Minibinder variants against a betaproteobacterial SOS mutagenesis protein

Target, the SOS mutagenesis protein: MIQPVPAIQFVGGPLALHITHKLHAGFPSPAADYTADPLDLNQYLVDRVACTFLFDVAGWSMSGAHIVEGDKVVVDRSVSPQPGHIVVAIVNGEFTIKRLRLVNGAYELHPENPDFRPIRFGDGEVLEVFGVVVGVARKML

Starting binder, 90 residues: GREEQEKLVQAIIAAFLKLTAAIVDLVKAALKENGYEGVSIRLTVHKIKDGNTRIVEAKYDLEYFDLNKKDKEIVGKITLEFKLEVKLKN

Co-folded model of the target and the binder:
């Protein structure tokens, strides 16, 4: 289940320092001198506040794309949906998050989890895309 | 035969849908160049198979707002409708 939360523009919010030395997930990185610059995560994730919505992710249908239950996704309605995009769509009056695919001349909504089935659209059925997922935020604690 | 013709129709439909999406991007670019931001709020695709005729209709509903205004209220709507018709022969 996904619940929309509109983006809110803040003035003078907190900045975090971006340490520009990359971390290696498998091997230690040298812990020498670092360069650090301010970074506002809202500016990093949100291009157009008026067109951007936050959704809470429920369930695991996108876990293969590293989007899992409890995440927030950043959805930008100013981005034109294209095949390959992860989108928030409206199916049977409910929001869902899936990968948009173009298969044999038809749009389909694909999970990124083999335990779930794609959504296909037949004669007269309507694909409705709410917006394109452009970011993910997760609290680890 | 018919199987080969159906594969061709599928390829033509895919190209058609990609073209319609590209045109929507051009419309959004034109809006932005003129101080507006366009958003896509609905894509409707209606496919009809009637004997040797294949019809695909794609409809894009867009809204836009003035980038220079604080409230970001929707000030207009654009509807783009596209139709592809392919008639096969035996």
């Amino acid at each position: 289940m996904i619940q929309p939360v509109p983006a809110i523009q803040f003035v003078g919010g907190p900045l975090a320092l971006h340490i520009t030395h990359k971390l290696h997930a498998g091997f230690p990185s040298p812990a020498a001198d670092y360069t650090a610059d301010p970074l506002d995560l809202n500016q990093y994730l949100v291009d157009r506040v008026a067109c951007t919505f936050l959704f809470d992710v429920a369930g695991w249908s996108m876990s293969g794309a590293h989007i899992v239950e409890g995440d927030k996704v950043v959805v930008d309605r100013s981005v034109s949906p294209q095949p390959g995009h992860i989108v928030v769509a409206i199916v049977n009056g409910e929001f869902t998050i899936k990968r948009l695919r173009l298969v044999n001349g038809a749009y389909e909504l694909h999970p990124e989890n083999p335990d779930f089935r794609p959504i296909r659209f037949g004669d007269g059925e309507v694909l409705e895309v709410f917006g394109v997922v452009v970011g993910v935020a997760r609290k680890m604690l | 035969g018919r199987e080969e013709q159906e594969k061709l129709v599928q390829a033509i439909i895919a190209a058609f849908l990609k073209l319609t999406a590209a045109i929507v991007d051009l419309v959004k670019a034109a809006l932005k160049e003129n101080g507006y931001e366009g958003v896509s709020i609905r894509l409707t695709v209606h496919k009809i198979k009637d004997g040797n005729t294949r019809i695909v209709e794609a409809k894009y509903d867009l809204e836009y707002f003035d980038l220079n205004k604080k409230d970001k209220e929707i000030v207009g709507k654009i509807t783009l409708e596209f139709k592809l018709e392919v008639k096969l022969k035996n």

The binder met the target mainly through its first helix and first strand. The helix lay against target Leu102, Asn104, Gly105 and Tyr107 and hydrogen-bonded to Ser80 and Gln82. The strand ran past target Arg77, Ser78 and Val126, with salt bridges from binder Glu37 to target Arg48 and from binder Arg42 to target Glu128.

All structures and effects on binding here were computed, not measured. Each edit was made to the working design, the best binder so far, and judged against it.

1. Due to lysine in place of Thr44, on the first strand, the predicted interaction was neither reinforced nor undermined. Threonine had rested on target Val126, whereas lysine lay against Glu128. Binder Arg42 also settled against Glu128 but came near the like charge of target Arg77. These shifts may have offset one another, and Thr44 stayed.

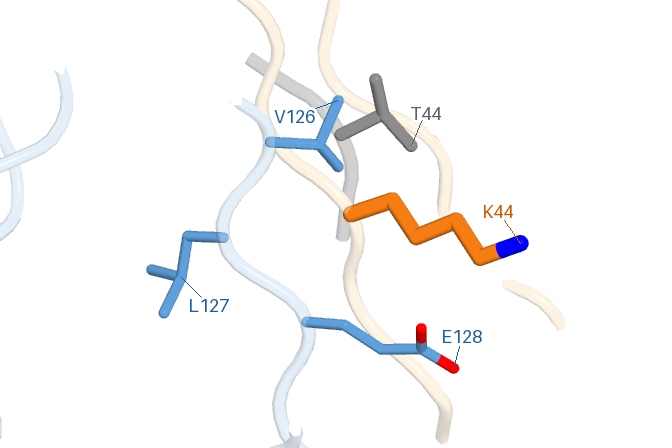
Lysine in place of Thr44 beside target Val126, Leu127 and Glu128, with the old side chain gray, the new one orange and target residues blue. The close-ups each come from a single predicted structure, whose polar contacts are dashed; only those that persist from model to model count as bonds in the text.

2. Valine in place of Gly38, on the first strand: probably a far better binder. Both residues only grazed target Ser78. Elsewhere, binder Ala14, Ile41 and Leu43 gained packing against target Leu102, Ser80 and Pro81 respectively, and binder Lys32 no longer sat near the positive target Arg48, although binder Ser40 lost its backbone bond to target Arg77. Valine suits a strand better than flexible glycine does and may have steadied this one. The edit was carried forward.

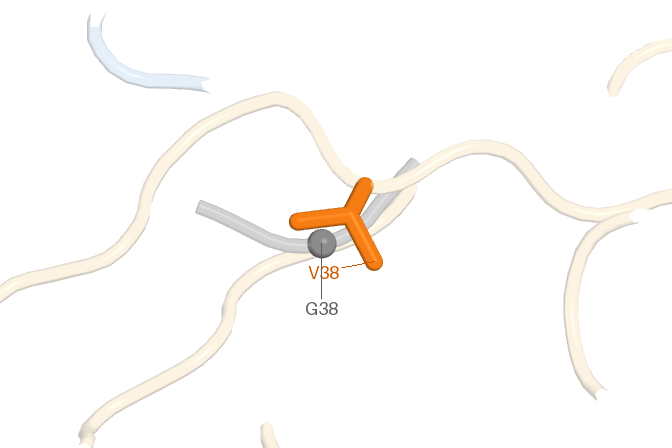
Valine in place of Gly38, with no target residue near enough to draw.

3. Leucine in place of Lys18, on the first helix, was likely an improvement. Lysine had leaned on target Leu102, and leucine kept that contact while also reaching Pro83. A fully nonpolar side chain plausibly suited this hydrophobic patch better. Binder Phe65 also came against target Arg48. Leu18 joined the working design.

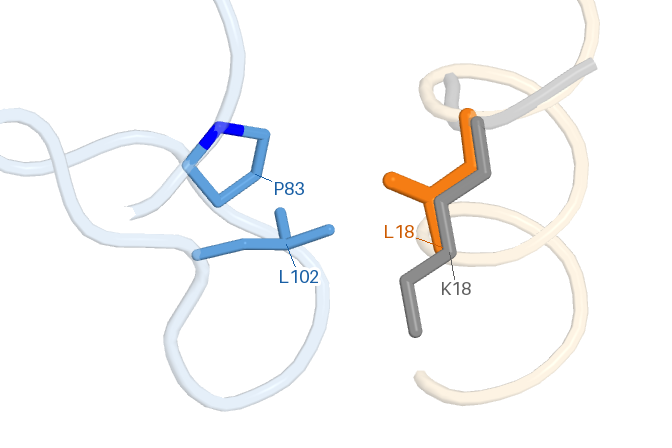
Leucine in place of Lys18, with target Pro83 and Leu102.

4. Due to leucine in place of Arg42, on the first strand, the predicted interaction was severely undermined. Arginine had lain against target Glu128 and formed a salt bridge with it, despite the nearby positive charge of target Arg77. The variant could not be placed reliably on the target, so loss of that bridge was only a possible cause. Arg42 stayed.

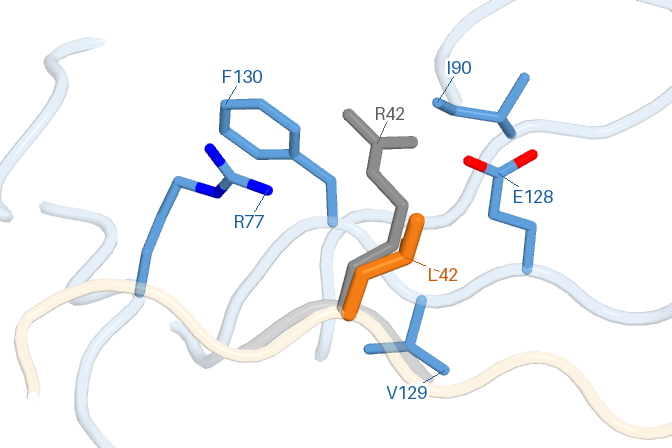
Leucine in place of Arg42, laid onto the earlier design's pose near target Arg77, Glu128 and Phe130.

5. Isoleucine in place of Phe65, on the second strand: probably a neutral change. The phenyl ring had rested against target Arg48, while isoleucine found no lasting partner. That contact apparently contributed little, and the edit was set aside.

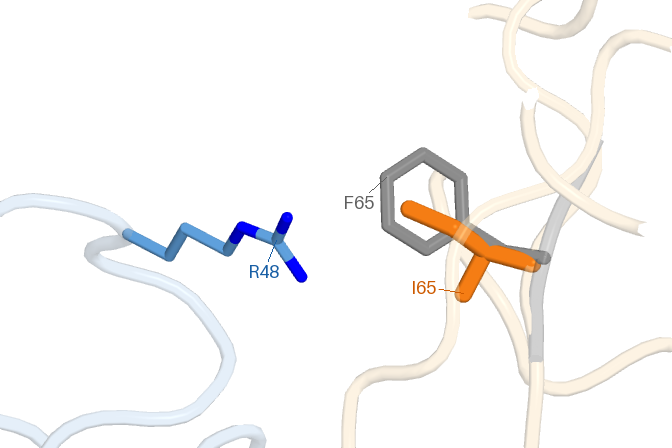
Isoleucine in place of Phe65, with target Arg48.

6. Lysine in place of Ser40, on the first strand, was likely a wash. Serine had hydrogen-bonded to target Arg77. Lysine lay along that arginine instead, bringing two positive charges together. The added packing may have made up for the repulsion and the missing bond. Ser40 was retained.

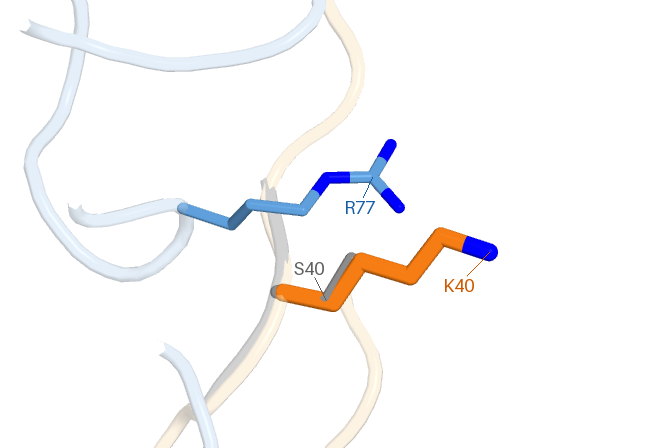
Lysine in place of Ser40, with target Arg77.

7. Due to glutamate in place of Lys28, on the first helix, the modelled interaction was undermined. Lysine had donated a hydrogen bond to the backbone of target Ser78. Glutamate cannot do so, and it only brushed Ser78 and Arg48. Binder Phe65 also left target Arg48, but variant 5 had tolerated that loss, making the hydrogen bond the likelier cause. Lys28 stayed.

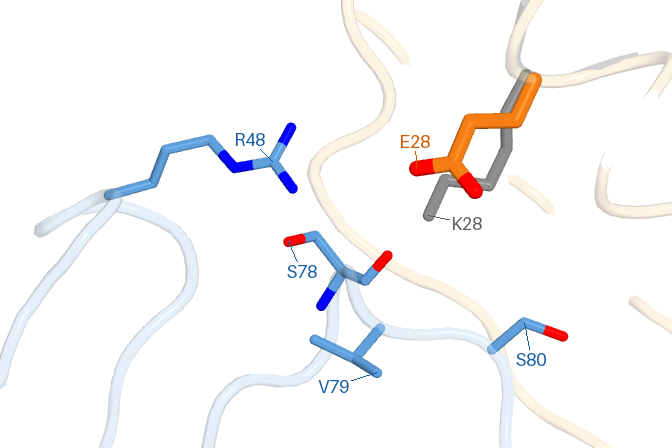
Glutamate in place of Lys28, with target Arg48, Ser78, Val79 and Ser80.

8. Glutamate in place of Arg42: probably a far worse binder. No dependable binding arrangement emerged, so there were no new contacts to read. The edit put a negative charge where arginine had paired with target Glu128, which could have turned attraction into repulsion. Uncharged leucine had also fared very badly in this background, so repulsion was not needed to explain the result. The edit was dropped.

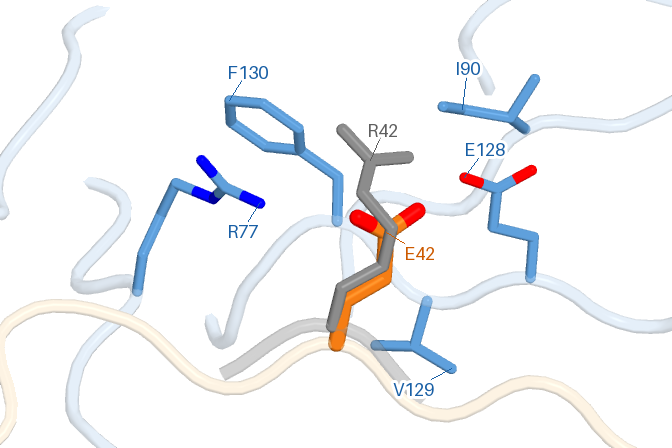
Glutamate in place of Arg42, laid onto the earlier design's pose near target Arg77, Glu128 and Phe130.

9. Threonine in place of Ala14, on the first helix, was likely a wash. Threonine preserved alanine's contact with target Leu102 and added a hydrogen bond to the backbone of Gly105, while binder Leu17 also reached Leu102. The new bond may only have repaid the cost of taking a hydroxyl out of water. Ala14 remained.

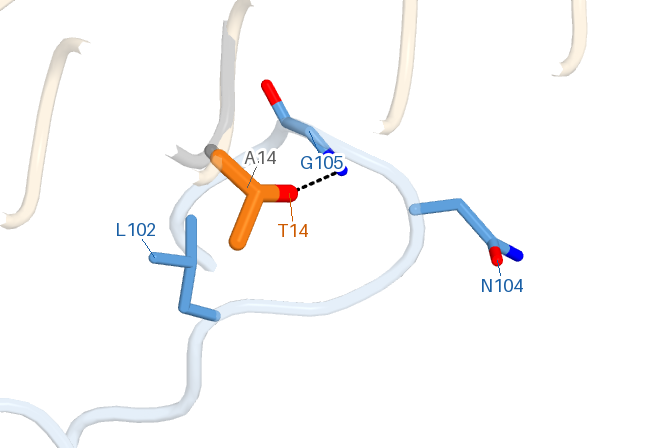
Threonine in place of Ala14, with target Leu102, Asn104 and Gly105.

10. With tyrosine in place of Phe65, the predicted interaction was undisturbed. Tyrosine kept an aromatic ring but did not hold phenylalanine's contact with target Arg48. Together with the isoleucine variant, this suggested that position 65 was peripheral. The working design was unchanged.

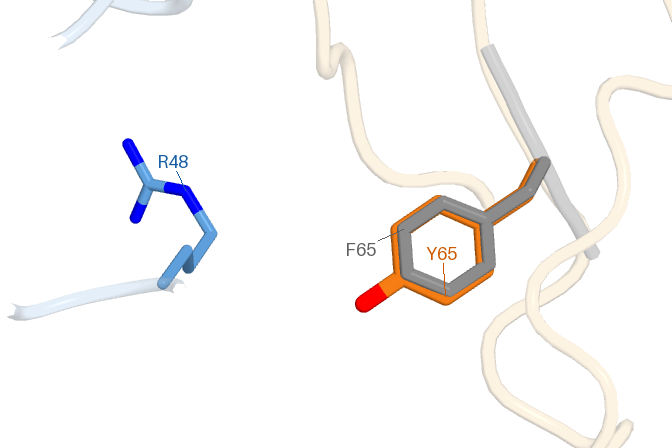
Tyrosine in place of Phe65, with target Arg48.

11. Arginine in place of His46, on the first strand: probably a better binder. Both residues lay against target Gly124 and Val126, but arginine gave up histidine's hydrogen bond to the Gly124 backbone. Binder Lys47 gained packing with target Ala106, while binder Val45 and Phe65 lost theirs with target Leu127 and Arg48. The contacts did not explain the gain, though a positive charge might suit a target loop carrying Asp123 and Glu125. Arg46 was carried forward.

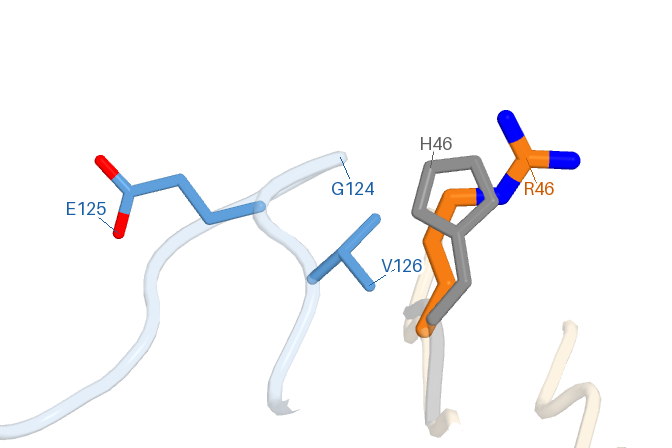
Arginine in place of His46, with target Gly124, Glu125 and Val126.

12. Methionine in place of Lys47, on the first strand, was likely a wash. It lost lysine's hydrogen bond to the backbone of target Gly105 but kept the packing against Ala106 and the backbone pairing with Gly124. The charged tip seemed dispensable, but with nothing gained, Lys47 stayed.

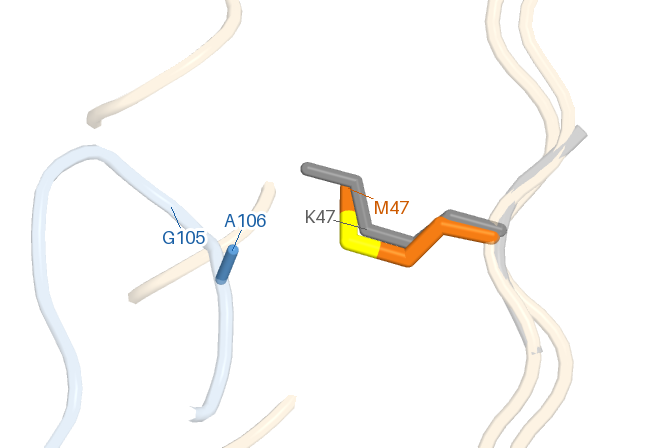
Methionine in place of Lys47, with target Gly105 and Ala106.

13. Due to leucine in place of Arg42, now alongside Arg46, the predicted interaction was reinforced. In this working design Arg42 had no salt bridge and only skimmed target Arg77, Glu128 and Val129. Leucine lightly touched those and Phe130. Binder Asp25 gained a hydrogen bond to target Ser80, and binder Val39 and Ser40 settled against target Cys51 and Arg77, while binder Thr44 loosened from target Val126 and Glu128. With no bridge left to lose, removing a positive charge near Arg77 may have helped. Only Arg46 distinguished this sequence from variant 4. Leu42 was kept.

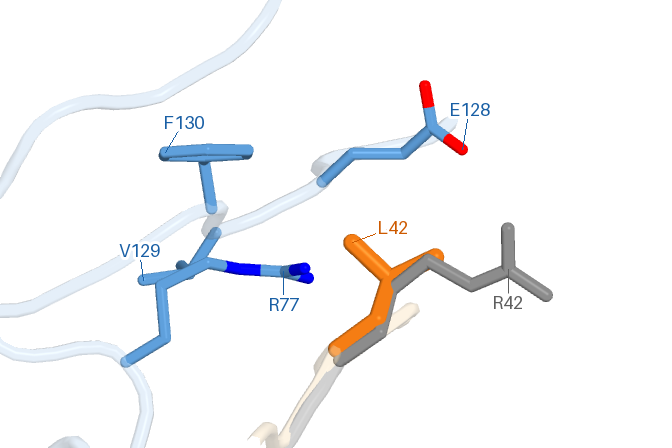
Leucine in place of Arg42, with target Arg77, Glu128, Val129 and Phe130.

14. Glutamate in place of Lys49, on the first strand: probably a neutral change. Either residue bonded to target Asp123 through its own backbone, which may be why reversing the charge mattered little. Binder Lys47 lost its contacts with target Gly105 and Ala106 at no evident cost. Lys49 was retained.

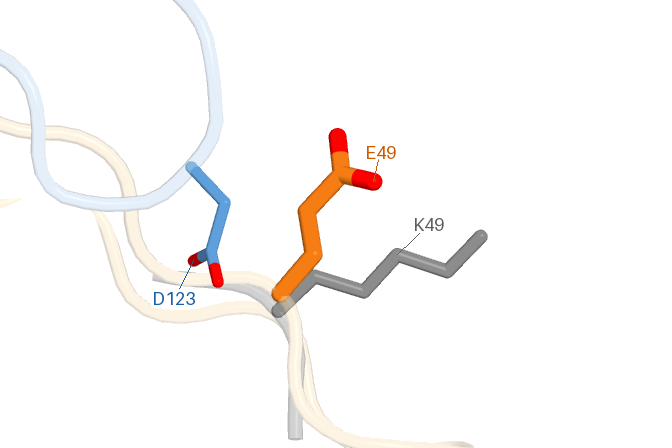
Glutamate in place of Lys49, with target Asp123.

15. Arginine in place of Lys47 was likely a wash. The side chain's hydrogen bond moved from the backbone of target Gly105 to that of Phe121. As with methionine, the Ala106 packing and Gly124 backbone pairing persisted, suggesting that various long side chains could serve here. The edit was not adopted.

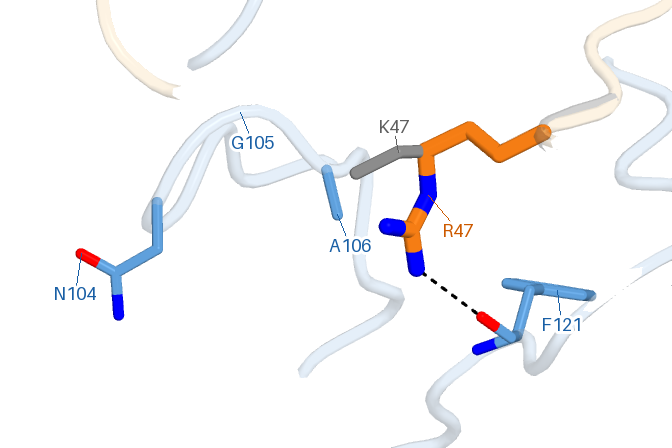
Arginine in place of Lys47, with target Asn104, Gly105, Ala106 and Phe121.

16. With serine in place of Thr44, the computed interaction was undisturbed. Both made only glancing contact with target Val126, Leu127 and Glu128, so threonine's extra methyl group was probably doing little at the interface. Thr44 stayed.

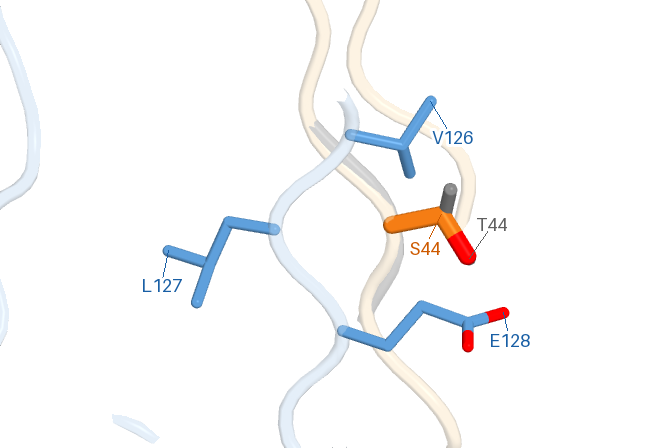
Serine in place of Thr44, with target Val126, Leu127 and Glu128.

17. Tyrosine in place of Val38: probably a far worse binder. Valine had scarcely reached target Arg48 and Ser78, whereas tyrosine pressed against both and hydrogen-bonded to Arg48. Binder Lys28 also gained a bond to target Ser80. These added contacts did not account for the result; perhaps the bulky ring disturbed the seating of the strand. Val38 remained.

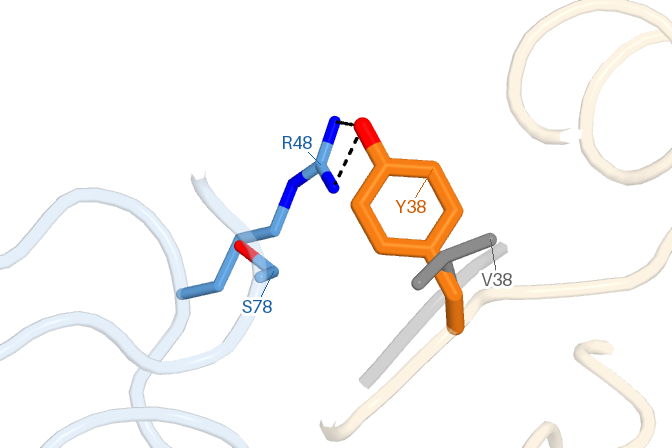
Tyrosine in place of Val38, with target Arg48 and Ser78.

18. Leucine in place of Asp25, on the first helix, was likely a wash. Aspartate had hydrogen-bonded to target Ser80 and Gln82, which leucine merely brushed, and binder Val39 lost its contact with target Cys51. Those polar bonds may have offered little advantage over bonds to water. Asp25 was retained.

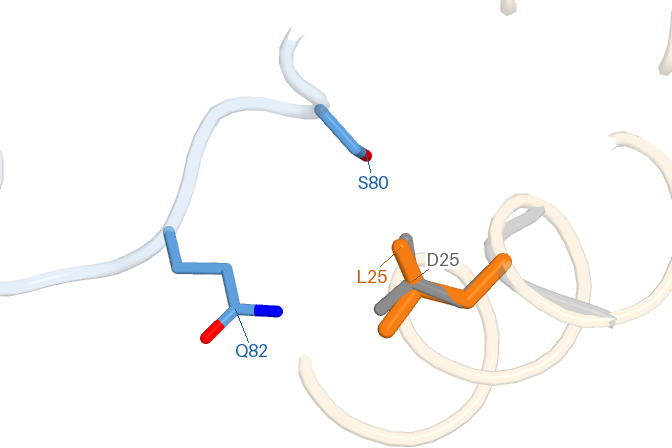
Leucine in place of Asp25, with target Ser80 and Gln82.

The best design overall carried leucine in place of Lys18, valine in place of Gly38, leucine in place of Arg42 and arginine in place of His46. It was predicted to bind far better than the start, and its interface was modelled with confidence.

Final binder: GREEQEKLVQAIIAAFLLLTAAIVDLVKAALKENGYEVVSILLTVRKIKDGNTRIVEAKYDLEYFDLNKKDKEIVGKITLEFKLEVKLKN

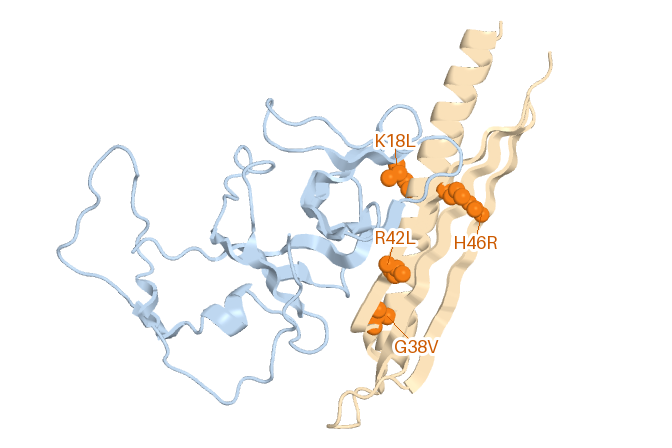
The whole final complex, with the target pale blue, the binder pale orange and side chains that differ from the start as orange spheres.

The predictions favored a binder strand paired with the target backbone, joining binder Ile41, Leu43, Val45 and Lys47 to target Arg77, Val129, Leu127 and Gly124 respectively. On the helix, they favored nonpolar leucine at 18 against target Pro83 and Leu102, and a hydrogen-bond donor, lysine, at 28 for target Ser78. Binder Leu17 and Val45 covered target Tyr107, and binder Glu37 paired with target Arg48, though these positions were never varied.

Along the binder strand, the preferred side chains were compact, branched valine at 38, arginine at 46 and, only once that arginine was present, leucine at 42. Binder positions 14, 25, 40, 44, 47, 49 and 65 tolerated the replacements tried without clear gain. The predictions argued against glycine or tyrosine at 38, glutamate at 28, and replacing Arg42 while it still formed a salt bridge with target Glu128.